The target is a glycosyltransferase family 2 protein from Rhodobacterales.

Target sequence: MQESDINPTVADEAPKGIRRAHMATFPDRVGVLPHSVASIAPQVDRVFICLNEYQDVPDFLGEFDNVTAVIPERDYKDVGKFIFQPDPEDTVFLVDDDIEYADNYARQTIRRARGVGLEKRVFGYHATTFTNPTPKSIRQRTLLRMNQRLTYSTRVHQLGTGTVMLSGSLFPTLDYMEGSEKFVDVRFARYCFENDIEMWTLPRNRRRFPSLLAGLEPEKRETIADSFTRRWPQHVLDEVKVFAGLQF

Starting binder sequence: DLEEKLEKIKEMIKELFKEKGGDATEEEFDEVADILAPAFSGYDDFSLEYEFDNGTVLSVSISESDEDDDNLYISFYVNNDDGRLSVLLN

Folding the sequences together gives this model.
């Protein structure tokens, strides 16, 4: 009878996080999608794409060796960035399908975020603060827009989710984000407030995030922000009021 | 000087409101000026959106001129669709 030989010690590799990018898109954007994906895919370990309203995965996505694309069972709109659940050790970039990211975007963002300190913090470049703790409208705010110059990092109330970076350990569940279609930025800010997660914007030069929308036919250029600014449901303002009074 | 610039901006906003924005209170214009005051002590860009009680939304963007950093470029919009005023201040 052979004795149970000692197996060679299998070194248990500590789980290593990956850099991930999460994107939602829909067919009107197909004309610029190859450019936006090409701008971010080389900077991360994997790109996850929610293909709202697609019948088939576009063939050009197969030209990238690190893209995972999913056609969801329903149109998630902007919630589609949250259908992918990261490991706690991952670094997650929330991105848009209509921005050309510079080739140092991921590295520069990580470095600047580390300079602030990563614990219980999320970072981004399109930022809102509310100057009144009980705003009467979501249009009563100051903005540090992603294409405006800022020379320092500062805490803010809300970040636009086209330029956000966070640890996978801080990522919200899909269940929390469902129902926030067209206002995920507000719901994400509420999530951060309710979980004691600080939102910070980072320094950048002007025109850091060029839009690709000029490459589309005019009727296909509408953003969620454009359509949303004309309809202000009370329930969105009610969510803003949860976190707009935060003092820092 | 800061007080002079703020008064000029407030008067320009009031003039825009006579044409496009409807009636608003002096208190509302003073609040806008107070929010804008820090923009004149720095060189970083920022934007303000302010909804008046009458439902009019004022949008302001402040930046340095790309070609001449001695000047501030300030844009004013009412309801994004109806009115625009741009001014250079030095």
């Amino acid at each position: 009878m052979q004795e149970s030989d000692i197996n060679p010690t299998v070194a248990d590799e500590a789980p290593k996080g990956i850099r991930r990018a999460h994107m939602a898109t829909f067919p009107d954007r197909v004309g610029v999608l190859p450019h936006s994906v090409a701008s971010i895919a080389p900077q991360v370990d994997r790109v996850f794409i929610c293909l709202n309203e697609y019948q088939d995965v576009p063939d050009f996505l197969g030209e990238f060796d690190n893209v995972t694309a999913v056609i969801p069972e329903r149109d998630y709109k902007d919630v589609g960035k949250f259908i992918f659940q990261p490991d706690p050790e991952d670094t997650v970039f929330l991105v848009d399908d209509d921005i050309e990211y510079a080739d140092n975007y991921a590295r520069q963002t990580i470095r600047r975020a580390r300079g602030v300190g990563l614990e219980k913090r999320v970072f981004g470049y399109h930022a809102t603060t509310f100057t009144n703790p009980t705003p009467k409208s979501i249009r009563q705010r100051t903005l540090l827009r992603m294409n405006q110059r800022l020379t320092y990092s500062t805490r803010v109330h809300q970040l636009g989710t086209g330029t956000v970076m966070l640890s996978g350990s801080l990522f919200p569940t899909l269940d929390y984000m469902e129902g926030s279609e067209k206002f995920v930025d507000v719901r994400f800010a509420r999530y951060c407030f309710e979980n004691d997660i600080e939102m910070w914007t980072l320094p950048r030069n002007r025109r850091r995030f060029p839009s690709l929308l000029a490459g589309l036919e005019p009727e296909k250029r509408e953003t969620i922000a454009d359509s949303f600014t004309r309809r202000w449901p009370q329930h969105v303002l009610d969510e803003v009021k949860v976190f707009a009074g935060l003092q820092f | 000087d800061l007080e002079e610039k703020l008064e000029k901006i407030k008067e320009m906003i009031k003039e825009l409101f006579k044409e496009k924005g409807g009636d608003a209170t002096e208190e509302e214009f003073d609040e806008v000026a107070d929010i804008l005051a820090p923009a004149f002590s720095g060189y970083d860009d920022f934007s303000l959106e302010y909804e008046f009680d009458n439902g009019t939304v004022l949008s302001v963007s402040i930046s340095e001129s790309d070609e001449d950093d001695d000047n501030l470029y300030i844009s004013f919009y009412v309801n994004n669709d109806d009115g625009r005023l741009s001014v250079l201040l030095n």

All structures, and all judgments of whether an edit strengthened, weakened or preserved binding, were computed rather than measured.

The first variant was Y43H/L48R/E49R. In the binder's first strand, Glu49 formed salt bridges with target Arg139, Arg141 and Arg145, while Leu48 grazed Arg141 and Thr142. Nearby, loop residue Tyr43 made a backbone hydrogen bond to target Arg149. The variant's predicted grip was far looser than the starting design's. No reliable complex emerged, plausibly because the new arginines brought positive charge to an already positive surface.

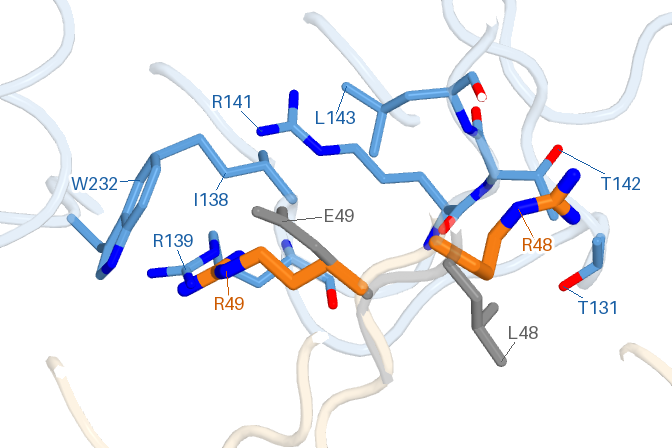
E49R and L48R overlaid on the earlier pose near target Arg139, Arg141 and Thr142, with old side chains gray, new ones orange and target residues blue. Only one of the repeated predictions is pictured each time, with dashes for its possible hydrogen bonds; the text goes by what most predictions agree on, which may be fewer bonds.

F46L/F52Y/D53Q altered Phe46, a strand residue with a backbone hydrogen bond to target Gln148, along with Phe52, which brushed target Lys136, and Asp53, which formed a salt bridge with that lysine. The edits seemed unfavorable to predicted binding. Leu46 packed against target Thr142, but Tyr52 and Gln53 had no lasting contacts, so the missing charge pair may have contributed.

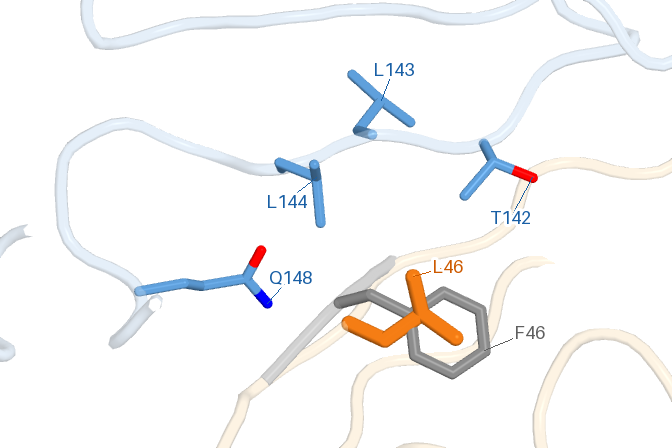
F46L beside target Thr142, Leu143, Leu144 and Gln148.

S47P/E49K/D66N replaced Glu49 again, together with Ser47, which paired backbone to backbone with target Leu143, and loop residue Asp66, which formed salt bridges with target Arg206 and Arg207. The modelled binder fell far short of the starting design and had no dependable placement. Proline lacks the amide hydrogen used in strand pairing, and the other edits removed acids facing arginines, so any of them could have been responsible.

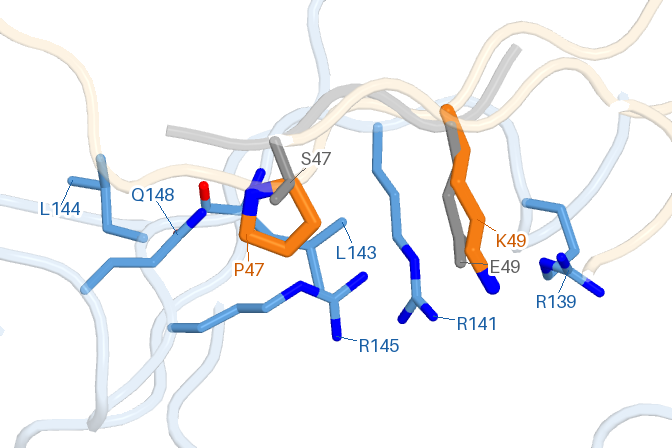
E49K and S47P overlaid on the earlier pose near target Arg141, Leu143 and Arg145.

L48N/E49R/E64M changed the lightly touching Leu48, the arginine-binding Glu49 and second-strand Glu64, the salt-bridge partner of target Arg149. Predicted binding was much weaker, and the complex could not be modelled with confidence. Repulsion between the new Arg49 and the target's arginines was again a likely factor.

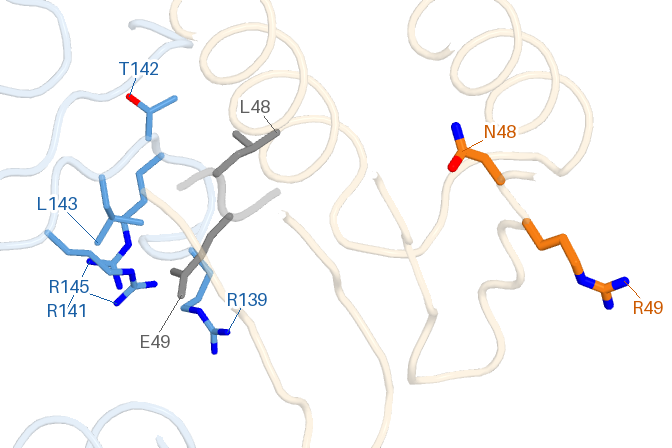
E49R and L48N overlaid on the earlier pose near target Arg139, Arg141 and Arg145.

S47H/L48N/S63W replaced Ser47, which hydrogen-bonded to target Arg145 and Gln148, its neighbor Leu48, and second-strand Ser63, which skimmed target Arg206. The combination was computed to be highly unfavorable, leaving the binder's position uncertain even though Glu49 remained. Bulky rings may have crowded the serine sites, or asparagine may have supported the strand poorly.

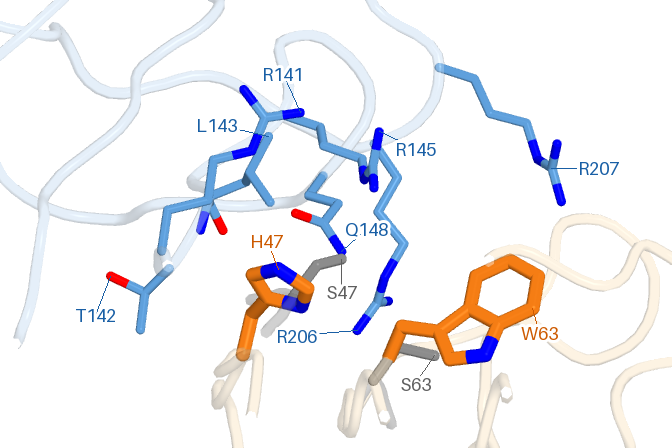
S47H and S63W overlaid on the earlier pose near target Arg145, Gln148 and Arg206.

E28Y/F46D/E49Y combined an edit at Glu28, a second-helix residue with no steady target contact, with edits at Phe46, bonded to target Gln148, and Glu49, among the target's arginines. The binder was predicted to underperform the starting design badly, with no credible docking. Tyrosine could not supply the charge of Glu49, and aspartate removed a hydrophobic ring that may have steadied the strand.

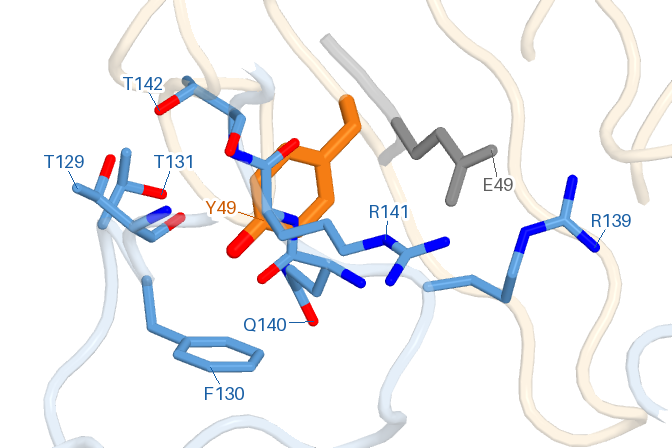
E49Y overlaid on the earlier pose near target Arg139, Gln140 and Arg141.

In D45L/L48E/V57K, the best-connected residue replaced was loop Asp45, which hydrogen-bonded to the backbone of target Arg149 and formed a salt bridge with Arg206. Leu48 touched the target lightly, and second-strand Val57 rested against target Arg139. The expected grip was far looser, and no trustworthy pose was found. Losing an acid and placing lysine beside an arginine both probably worked against it.

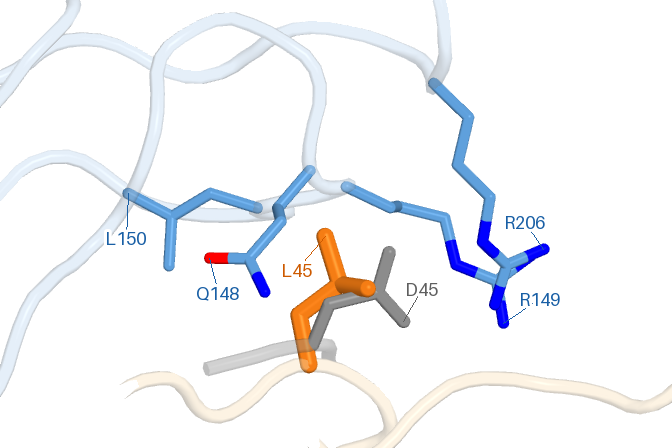
D45L overlaid on the earlier pose near target Gln148, Arg149 and Arg206.

L48D/E49N/N80V moved the strand's negative charge from Glu49 to the site of Leu48, which only grazed target Arg141 and Thr142. It also replaced loop Asn80, at the fringe of target Arg139. The edits were predicted to be very unfavorable, with no settled binding mode. Adjacent strand side chains point in opposite directions, so Asp48 was unlikely to stand in for Glu49.

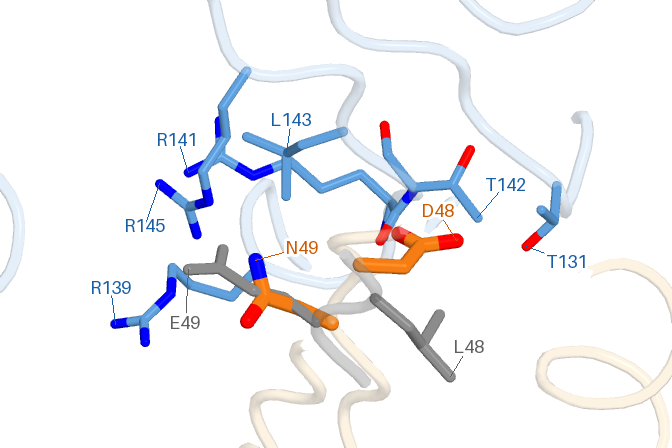
E49N and L48D overlaid on the earlier pose near target Arg139, Arg141 and Thr142.

E28D/F46W/E51A shortened the noncontacting Glu28, enlarged Phe46 near target Gln148, and removed the Glu51 side chain, which hydrogen-bonded to target Ser137. The modelled binder trailed the starting design by a wide margin and could not be placed reliably. An oversized ring at 46 or the lost polar contact at 51 could each have explained this.

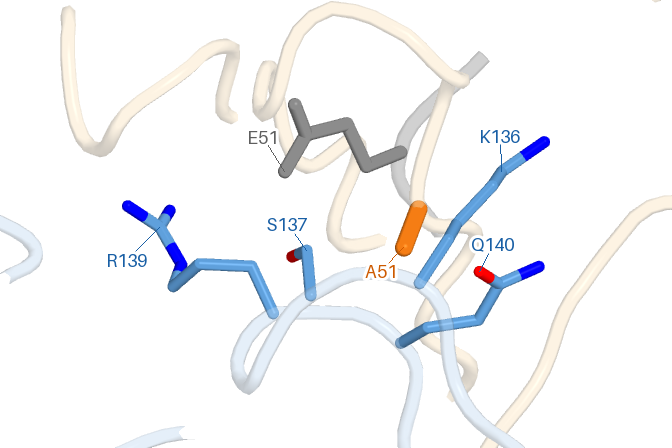
E51A overlaid on the earlier pose near target Lys136, Ser137 and Arg139.

E11S/G42R/D44Y changed the helical residues Glu11 and Gly42, neither in steady contact with the target. It also replaced loop Asp44, which lay against target Leu150, Thr151 and Tyr152 and hydrogen-bonded to Thr151. The predicted grip was tighter, and this became the best design so far, with all three edits carried forward.

Ser11 made no lasting contact, Arg42 gained a backbone hydrogen bond to target Tyr152, and Tyr44 packed on target Arg149, a partner well suited to an aromatic ring. The pose shifted: Tyr43 settled on target Leu144 and Glu51 paired with the backbone of target Arg139, while Asp45 lost its backbone pairing with target Arg149. The gain may have come from this reseating as a whole.

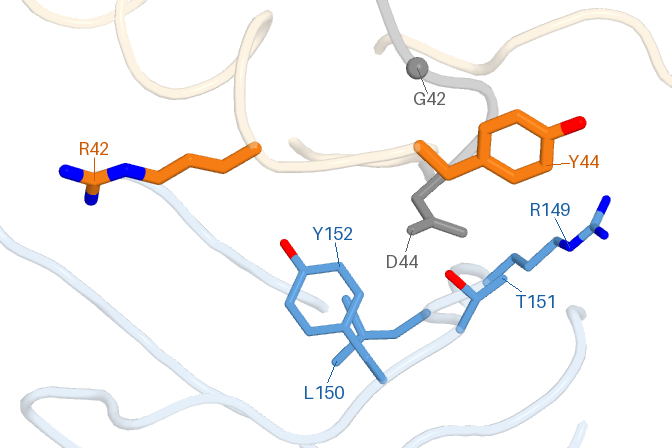
D44Y and G42R beside target Arg149, Leu150, Thr151 and Tyr152.

Y44Q/Y50F/D66Q replaced Tyr44 on target Arg149, strand residue Tyr50 against target Gln140, and Asp66, paired with target Arg206. The edits seemed unfavorable to computed binding. Gln44 hydrogen-bonded to target Tyr152, and Glu64 regained a salt bridge to target Arg149. However, Phe50 kept only its backbone pairing, Gln66 made just glancing contacts, and Tyr43 left target Leu144. The new polar contacts apparently did not repay the lost packing and charge pairing.

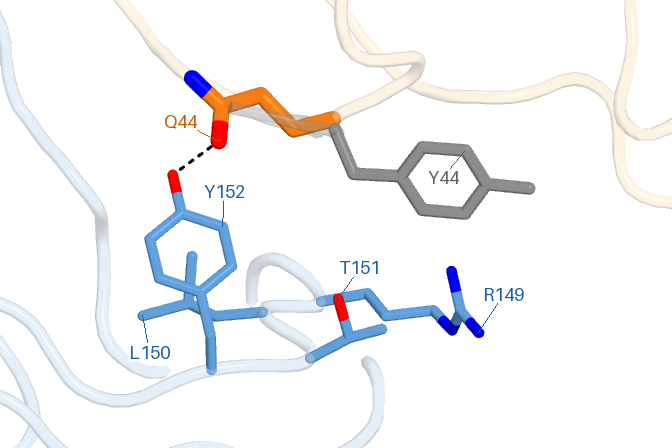
Y44Q beside target Arg149, Thr151 and Tyr152.

I35A/Y43K/N90R altered helical Ile35, which brushed target Thr131 and Thr142, Tyr43, which packed on target Leu144 and Leu150, and the noncontacting Asn90. The binder was predicted to underperform the best design so far. Ala35 and Arg90 had no steady contacts, Lys43 only grazed target Thr151, and Arg42 lost its bond to target Tyr152. Tyr44 took over the packing on the leucines, suggesting that this patch favored a ring over a charged chain.

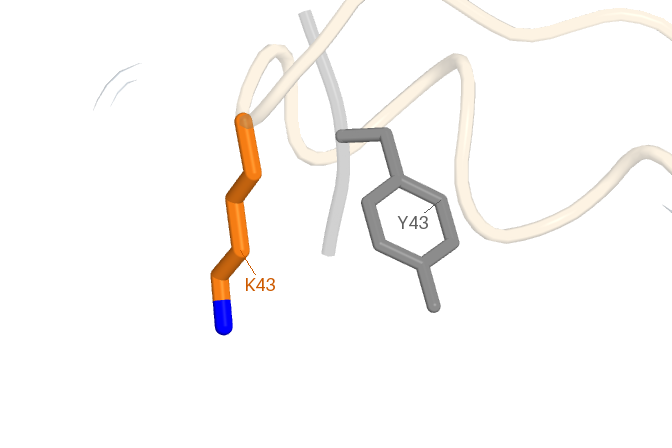
Y43K, with the old binder overlaid on the new pose and no target residue near enough to be drawn.

E31L/S47T/S63L changed helical Glu31, which had no steady target contact, Ser47, bonded to target Leu143, Arg145 and Gln148, and Ser63, at the edge of target Arg206. The modelled grip was far looser. Yet Thr47 kept the serine's contacts, Leu31 gained none, and Leu63 merely brushed target Gln148 and Arg206. Glu49 lost its salt bridge to target Arg145, but the contacts did not fully explain so large a drop.

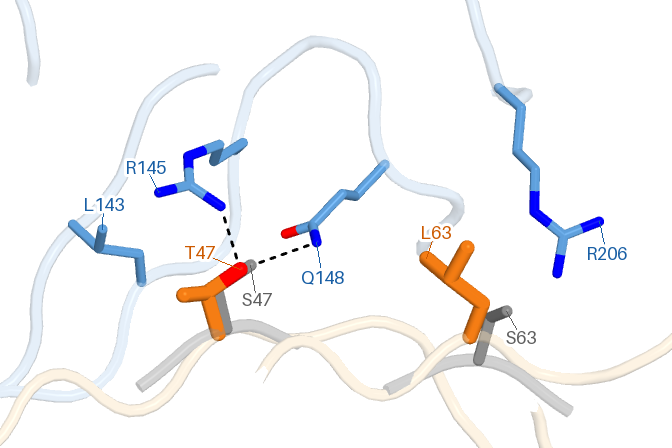
S47T and S63L beside target Leu143, Arg145, Gln148 and Arg206.

S47T/L48V/E64V replaced Ser47 again, along with Leu48, which grazed target Arg141, and Glu64, which now made a backbone hydrogen bond to target Arg206. The combination was predicted to favor binding, and its edits were kept in the new best design so far.

Contacts changed little. Thr47 held target Leu143 and Gln148 but not Arg145, Val48 remained a light contact, and Val64 preserved the backbone bond. Threonine and valine branch at the beta carbon and favor strands, so together they may have stiffened the binding edge. The result also suggested that S47T alone had not caused the preceding variant's drop.

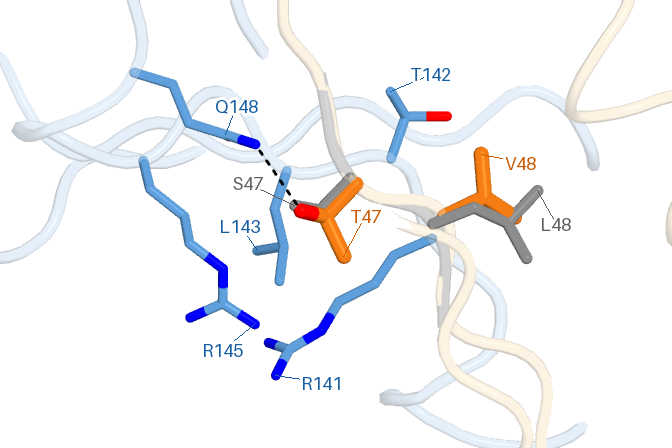
S47T and L48V beside target Arg141, Thr142, Leu143 and Gln148.

E31K/F46A/S63E changed Glu31, now brushing target Lys136, Phe46, now packed on target Thr142, and Ser63, still near target Arg206. The binder was expected to fall far below the best design so far, and its placement was unresolved. Alanine probably left a gap where the ring had been, and Lys31 may have been repelled by the target's lysine.

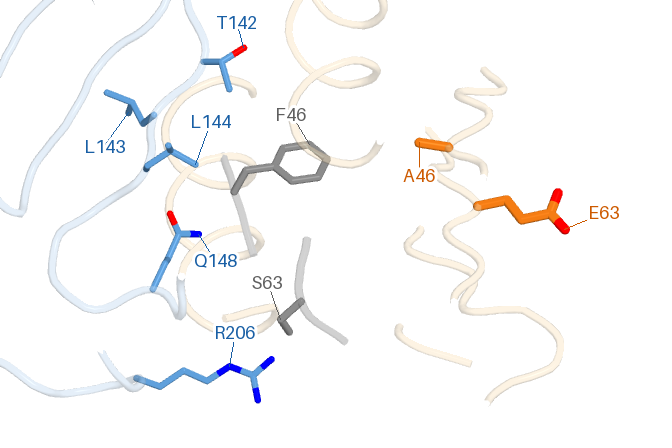
F46A and S63E overlaid on the earlier pose near target Thr142, Gln148 and Arg206.

I35A/F46A/S63E repeated the edits at Phe46 and Ser63 and trimmed Ile35, which lightly touched target Thr131, Gln140, Arg141 and Thr142. Predicted binding was again far weaker, with no convincing complex. Since this happened with Glu31 intact, suspicion fell on the shared edits, although their effects could not be separated.

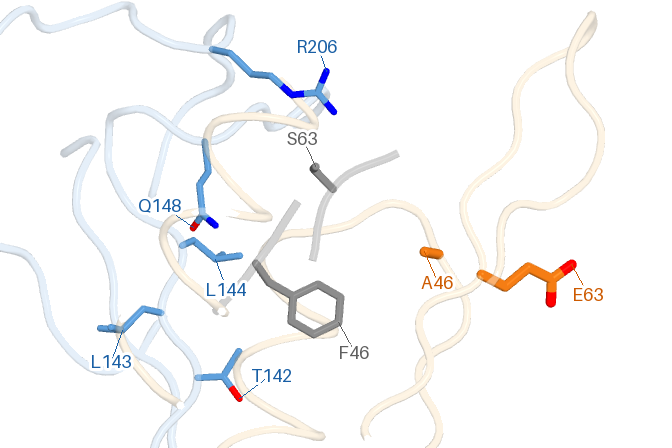
F46A and S63E overlaid on the earlier pose near target Thr142, Leu144 and Arg206.

I35A/V57L/S63L shrank the lightly contacting Ile35 while enlarging Val57, against target Arg139, and Ser63, beside target Arg206. The set was computed to be strongly unfavorable and gave no reliable pose. As in the other variants that enlarged Ser63, limited room there was a possible cause, though the accompanying edits may also have mattered.

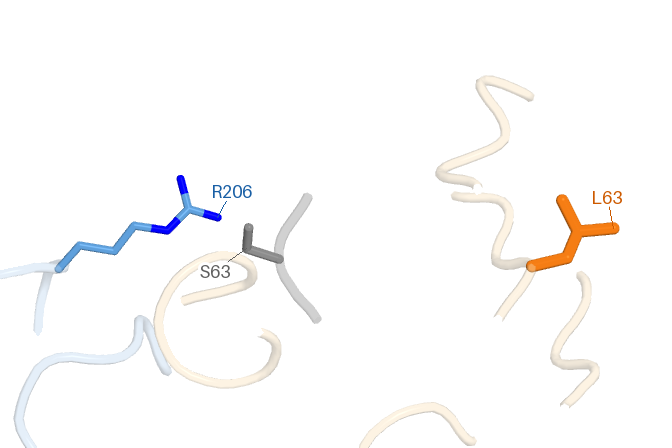
S63L overlaid on the earlier pose near target Arg206.

R42V/S63D/N79W replaced Arg42, with its backbone bond to target Tyr152, Ser63 near target Arg206, and loop Asn79, which brushed target Arg230. The binder was predicted to underperform the best design so far by a large margin. Trp79 packed on target Arg139 and Arg230, but Val42 lost contact and Asp63 only grazed target Gln148 and Arg206. Tyr43 left target Leu144, and Tyr44 moved from target Arg149 to Leu150 and Tyr152. This rearrangement may have outweighed the added packing.

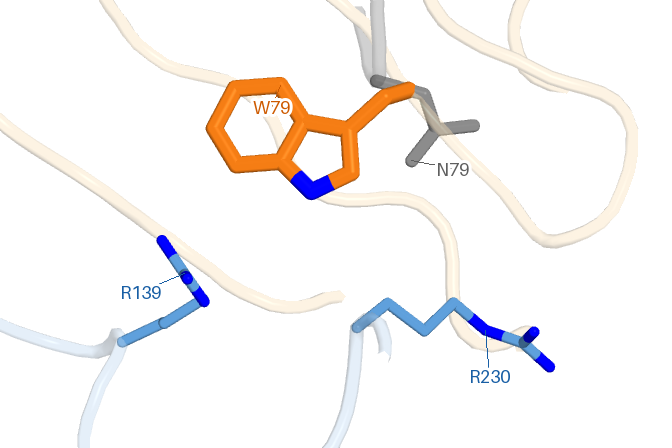
N79W beside target Arg139 and Arg230.

The best design overall carried E11S/G42R/D44Y/S47T/L48V/E64V. It was predicted to bind far better than the starting design, through a confidently modelled interface.

Final binder sequence: DLEEKLEKIKSMIKELFKEKGGDATEEEFDEVADILAPAFSRYYDFTVEYEFDNGTVLSVSISVSDEDDDNLYISFYVNNDDGRLSVLLN

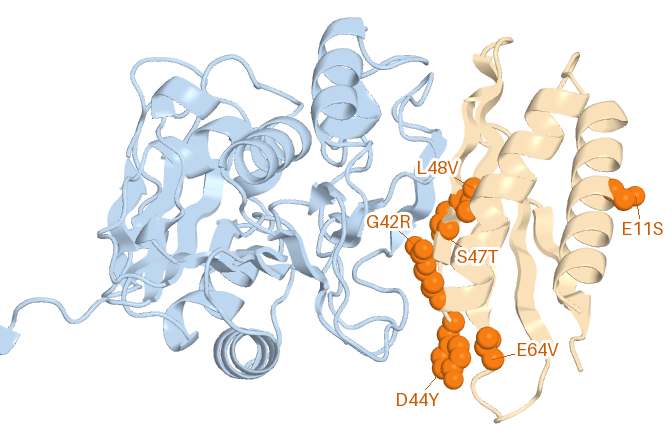
The final complex, with the target pale blue, the binder pale orange and side chains that differ from the start as orange spheres.

The predictions favored a binder strand, at positions 46 to 51, paired with the backbone of target Arg139, Arg141 and Leu143. Acids complemented the surrounding target arginines: Glu49 met Arg141 and Arg145, Glu51 met Arg231, and Asp45 and Asp66 met Arg206. The preferred aromatic packing placed binder Tyr43 on target Leu144, Tyr44 on Arg149, Phe46 on Thr142 and Tyr50 on Gln140. The favored design also had Arg42 bonded through backbone to target Tyr152, and compact, strand-forming side chains at 47, 48, 57 and 64.

The predictions disfavored variants that removed Glu49, replaced Phe46, put proline or histidine at 47, made 48 polar or charged, trimmed Ile35 or enlarged Ser63. Because edits always came in groups, these were patterns rather than isolated effects. Acids at 44 and 64 could be given up, so the predictions favored negative charge at particular sites along a well-supported strand, with aromatic rings packed beside it.